# Substitutions in a minibinder against an anti-sigma factor antagonist

The target was an anti-sigma factor antagonist from an unclassified Rivularia.

Target sequence: MQTILESQKFTIVKLQNSITAANAYQIERKITTVLRENSHLNILVDLRQVEFMDSSGLMALMSSCKLAQSLQKRFSLCSVSNSLKIIIELTQLDNVFEIFESEAKYRETL

Starting binder sequence: SKDEIIDIILRLYDSKILRFLFEAVDALQEAEQAGEEDEDGDDAEIEALEAILKYVEEEEDDDEEVRRYLKIIKERLEKRIKRDQQ

Every structure described here, and every gain, loss or tie, was computed rather than measured.

## Round 1: K2F/F22N/Y69Q/I72H

The variant K2F/F22N/Y69Q/I72H showed a loss of predicted affinity against the starting design, which remained the running best. Binder F22, on helix 2, had rested against target D54, S55, L58 and I87. K2 had met target Q69 and V96, while Y69 and I72 had engaged target T91 and Q92, respectively. The variant could not be placed reliably. A small polar asparagine probably suited the leucine and isoleucine poorly, but no substitution could be blamed individually.

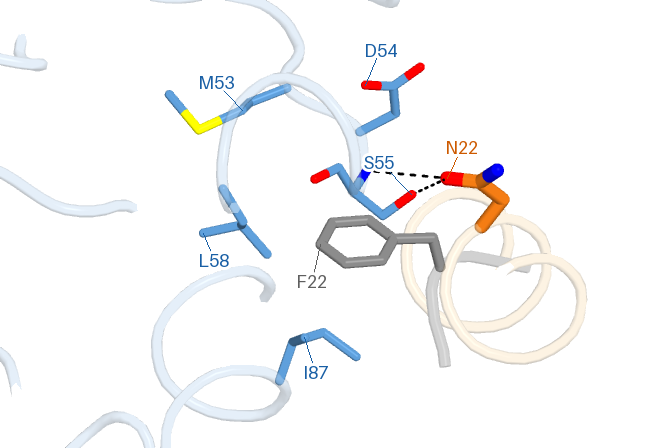
F22N near target M53, D54, S55, L58 and I87, with the old side chain gray, the new one orange and target residues blue. Throughout, dashed lines are the polar contacts of just the one model drawn; the text counts only contacts that most of the models share.

## Round 2: I9L/L21Y/R76D/R80I

The binder was altered by I9L/L21Y/R76D/R80I, and its predicted grip loosened. On helix 4, R76 had formed a salt bridge with target D94 and a hydrogen bond to the backbone of target E89. Aspartate reversed that charge and may have been repelled. The other substitutions affected positions near target M62, I86 and L90, however, and without a dependable model of the complex the cause stayed open.

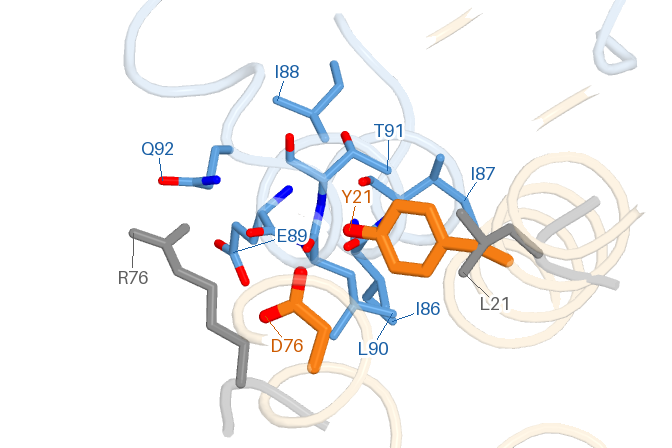
R76D and L21Y, laid onto the earlier design's pose, beside target I86 through Q92.

## Round 3: I6L

For I6L, the computed binding verdict was neutral, and the starting design stayed. Isoleucine on helix 1 had touched target K66 and V96, whereas leucine touched M62 and K66. Binder L18 also lost contact with target S55. Trading one hydrophobic partner for another apparently made little difference.

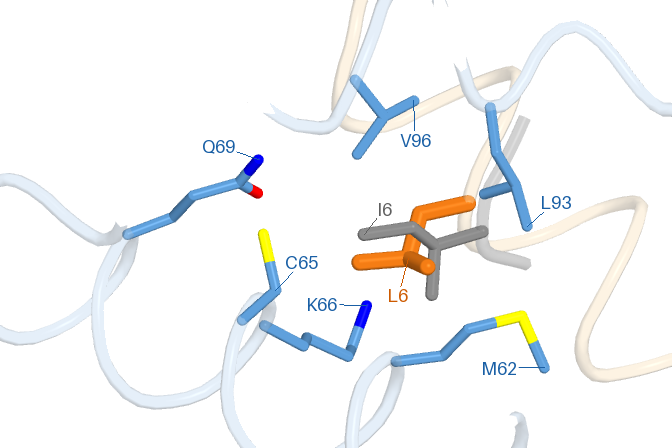
I6L among target M62, K66, Q69 and V96.

## Round 4: Y13L/Q29M

Relative to the running best, Y13L/Q29M strengthened the predicted association, and both substitutions were carried forward. Binder Y13, in the loop after helix 1, had leaned on target M59, which leucine only grazed. On helix 2, Q29 had contacted target S83, while methionine just brushed S83 and I86. Binder L10 also left target M59. These lighter contacts did not explain the gain.

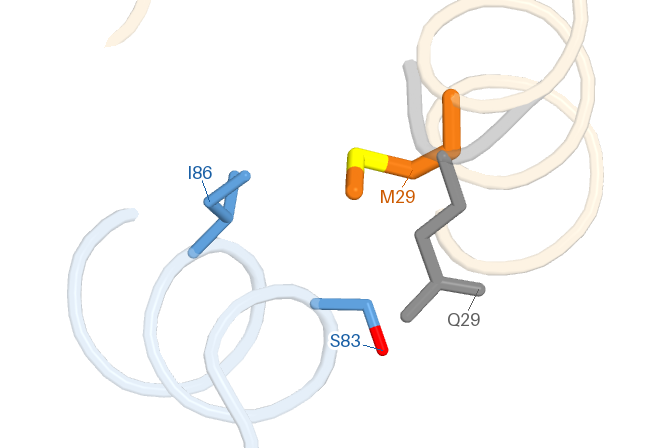
Q29M near target S83 and I86, with the old binder laid onto the new pose.

## Round 5: L18G

The predicted affinity of the L18G variant came out behind that of the running best. Leucine on helix 2 had lain against target M59, whereas glycine made only glancing contact with target S55. The loss probably reflected a missing hydrophobic contact, perhaps compounded by glycine's tendency to destabilize helices.

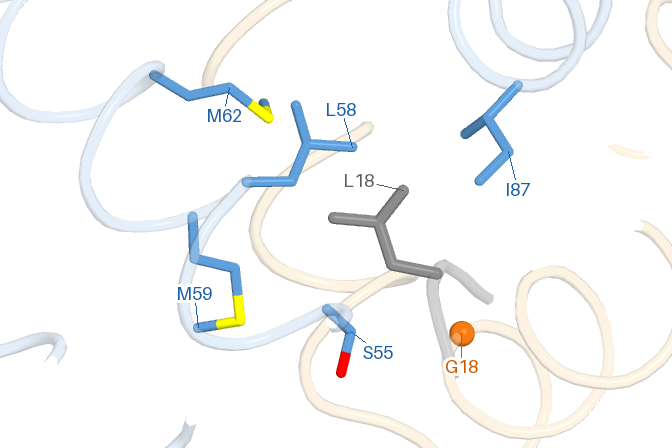
L18G near target S55, L58 and M59.

## Round 6: D14W/F22L

The variant D14W/F22L suffered a large loss of predicted affinity. Binder D14, in the loop, had no lasting partner on the target, but F22 had spanned target D54, S55, L58 and I87. No trustworthy bound arrangement emerged. Removal of the broad aromatic ring was the likelier cause, although this round could not separate it from the added tryptophan.

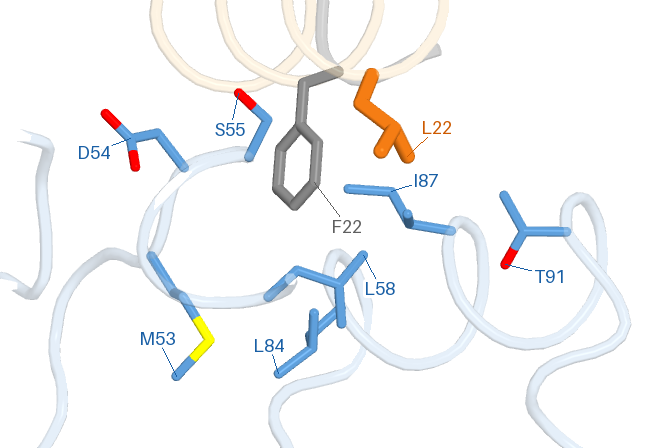
F22L near target D54, S55, L58 and I87.

## Round 7: I6V

Altering the binder by I6V tightened its modelled grip, and this variant became the running best. Both isoleucine and the shorter valine sat against target V96, while binder M29 gained contact with target I86. The smaller side chain may have let the binder settle slightly differently, but the local contacts offered no clear reason.

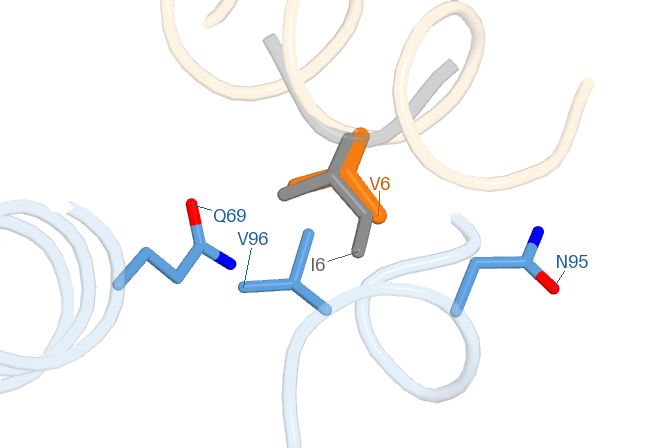
I6V beside target Q69, N95 and V96.

## Round 8: I73V

For I73V, the predicted binding verdict was strongly unfavorable. Isoleucine on helix 4 had pressed against target T91, whereas valine scarcely reached L90 or T91. Contacts on helix 1 changed too: I5 left target N95, I9 exchanged target Q92 and V96 for M62, and D7 gained a salt bridge with target K66. Isoleucine's extra carbon seemed to help seat the binder against this part of the target.

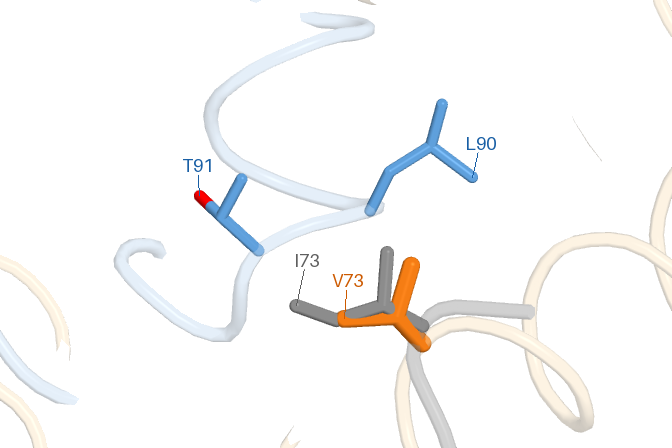
I73V beside target L90 and T91.

## Round 9: L21G/L77F

Relative to the running best, L21G/L77F greatly weakened the computed association. Binder L21, on helix 2, had skimmed target I87, L90 and T91, and L77, on helix 4, had rested on target L90. The variant's position on the target was uncertain. Glycine may have destabilized its helix, phenylalanine may have crowded L90, or both.

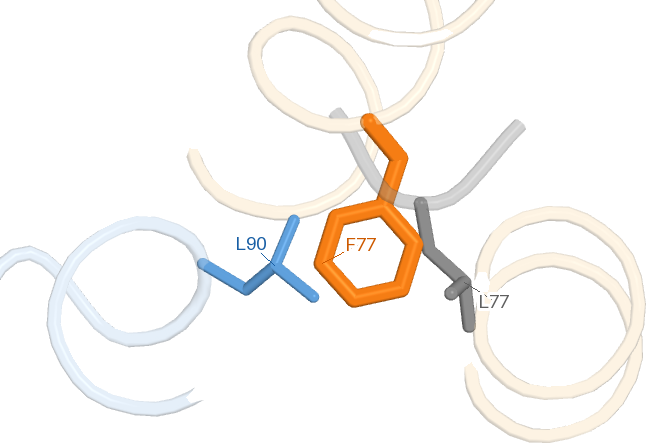
L77F beside target L90.

## Round 10: K2A/L10F/E23D/L77A

The predicted affinity of the K2A/L10F/E23D/L77A variant came out far ahead, making it the running best. On helix 1, F10 kept leucine's target partners, M62, K66 and V96, and offered them a larger hydrophobic face. A77 still reached target L90 despite its size. A2 gave up a faint contact with target N95, and position 23 had no steady partner before or after.

Along helix 2, L21 gained target I87, F22 gained target M53, and M29 moved from target I86 to F52, although L18 lost target L58 and V25 lost target I86. More bulk at position 10 and less at 77 may have improved the fit, but no substitution was tested alone.

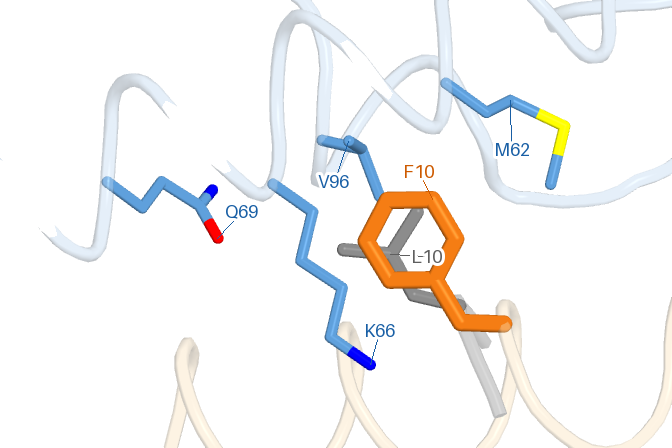
L10F among target M62, K66, Q69 and V96.

## Round 11: F22L

The variant F22L showed a large drop in predicted affinity. Phenylalanine had contacted target M53, D54, S55, L58, L84 and I87, of which leucine retained only S55. The binder shifted, bringing A2 and I5 onto target V96 while F10 lost it. This round isolated the substitution seen in round 6 and suggested that hydrophobicity was insufficient here without the ring's reach and flat shape.

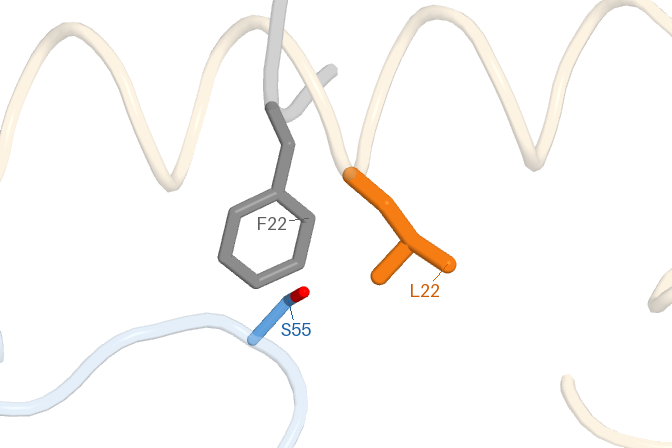
F22L beside target S55, with the old binder laid onto the new pose.

## Round 12: R76K

The binder was altered by R76K, and its predicted grip stayed about as it was, so arginine was retained. Lysine still lay along target L90 and Q92 but lost the salt bridge with target D94 and the hydrogen bond to the E89 backbone. Binder L18 regained target L58. Those polar bonds appeared dispensable, at least with a long, positive side chain in place.

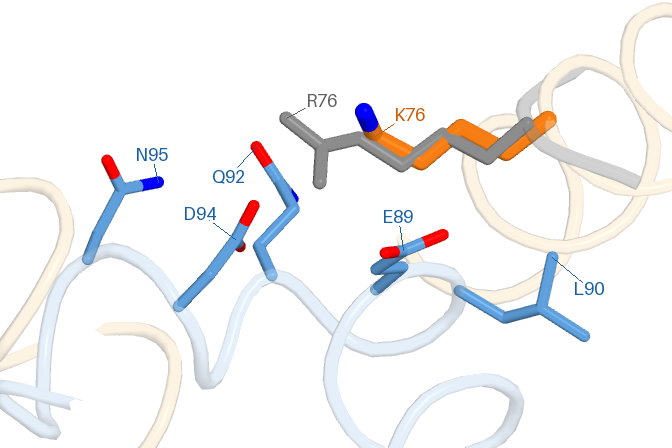
R76K near target E89, L90, Q92 and D94.

## Round 13: E32A/Q33K/K54S/R76N

For E32A/Q33K/K54S/R76N, the computed binding verdict was unfavorable. Binder E32, on helix 2, had hydrogen-bonded to the backbone of target N82 and S83 and to the S83 side chain, which alanine could not do. K33 lost glutamine's contact with target F52, and position 54 remained off the interface. N76 bonded to the backbone of target E89 and L90 but gave up Q92 and D94. Losing the glutamate's bonds was a plausible cause, though not an isolated one.

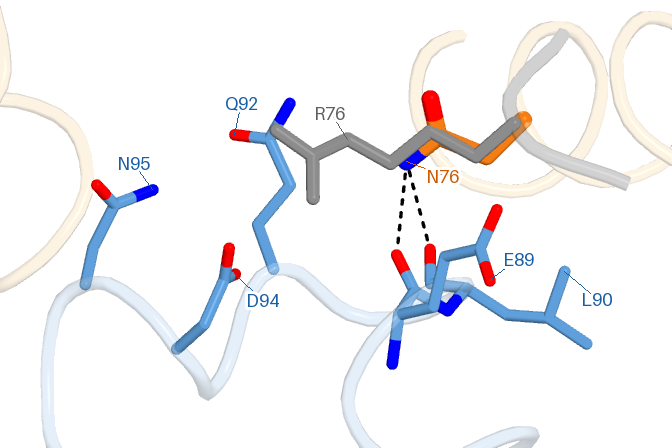
R76N near target E89, L90, Q92 and D94.

## Round 14: V6L/D26F

Relative to the running best, V6L/D26F sharply weakened the predicted association. Binder L6 reached target M62 and K66 as well as V96. On helix 2, D26 had lacked a steady partner, whereas F26 met target M53, D54, S83, L84 and I87, largely the surface already used by binder F22. The binder shifted, and F10 lost target K66 and V96. The new side chains may have competed with established ones for the same patches.

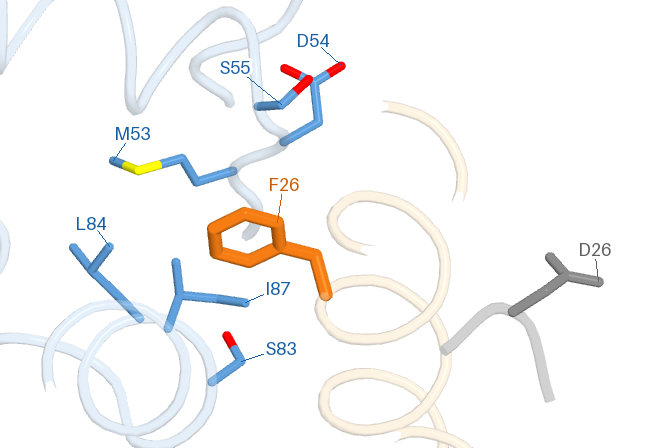
D26F near target M53, D54, S83, L84 and I87, with the old binder laid onto the new pose.

## Round 15: I5D/E32K/E45K/I73V

The modelled affinity of the I5D/E32K/E45K/I73V variant came out behind. Binder E32 had bonded to target N82 and S83, and E45, on helix 3, had bonded to target N82 and touched I86. Neither lysine held a contact, consistent with a side chain unable to accept hydrogen bonds. D5 also lost target N95, and V73 hardly reached target L90. Since I73V had been costly alone in an earlier design, the charge reversals could not be singled out.

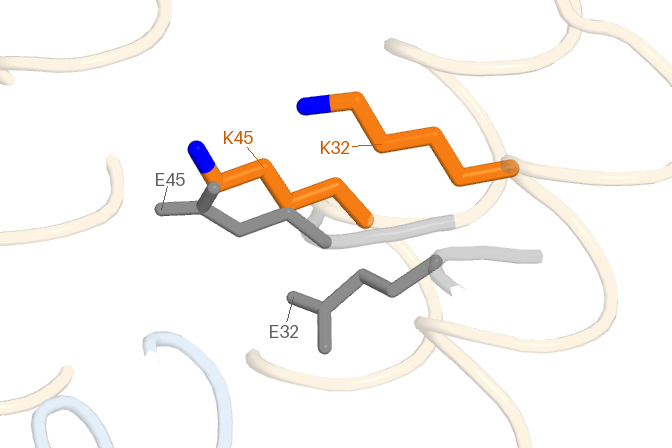
E32K and E45K, with the old binder laid onto the new pose and no target residue close enough to be drawn.

## Round 16: L13V/L28I/E45F/R83K

The variant L13V/L28I/E45F/R83K showed a steep loss of predicted affinity. Binder L13 had nestled against target M62, T91 and L93, while valine merely grazed M62 and S63. I28 lost leucine's contact with target S83, F45 lost the hydrogen bond to target N82, and K83 lost the salt bridge with target E89. The binder also shifted, so the damage may have been spread over several sites.

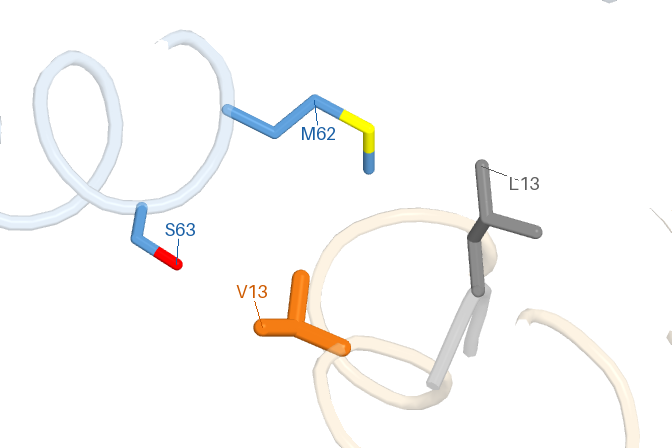
L13V near target M62 and S63, with the old binder laid onto the new pose.

## The best design and what the target favored

The best design came from round 10 and carried K2A/I6V/L10F/Y13L/E23D/Q29M/L77A. It was predicted to bind far better than the start, with a confidently modelled interface.

Final binder sequence: SADEIVDIIFRLLDSKILRFLFDAVDALMEAEQAGEEDEDGDDAEIEALEAILKYVEEEEDDDEEVRRYLKIIKERAEKRIKRDQQ

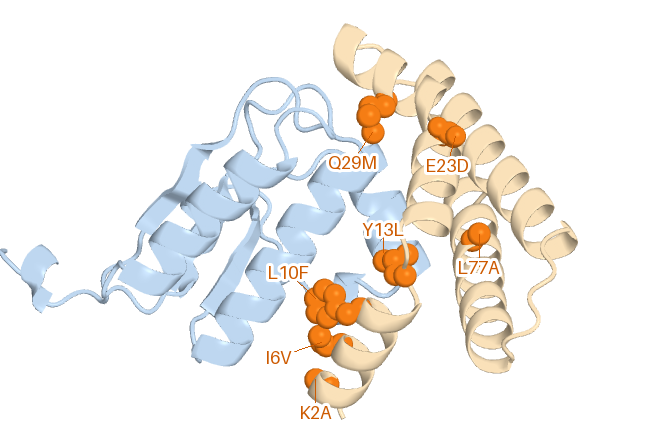
The whole final complex, with the target pale blue, the binder pale orange and side chains that differ from the start as orange spheres.

The predictions most clearly favored phenylalanine at binder position 22, spread over target M53, L58, L84 and I87. Single substitutions also supported isoleucine at 73 beside target L90 and T91, leucine at 18 against target M59, and a compact valine at 6 against target V96.

Evidence from combined substitutions was less direct. It favored an aromatic ring at binder position 10 and leucine at 13, both meeting target M62, along with methionine at 29 and a small residue at 77. It also supported hydrogen-bond acceptors at 32 and 45, near target N82. At position 76, arginine and lysine served about equally.

The predictions disfavored shrinking binder residues 18, 22 or 73. Variants also fared poorly when they included added bulk at 26 or 77, glycine or tyrosine at 21, or reversed charges at 32, 45 or 76, although those substitutions were only tried alongside others.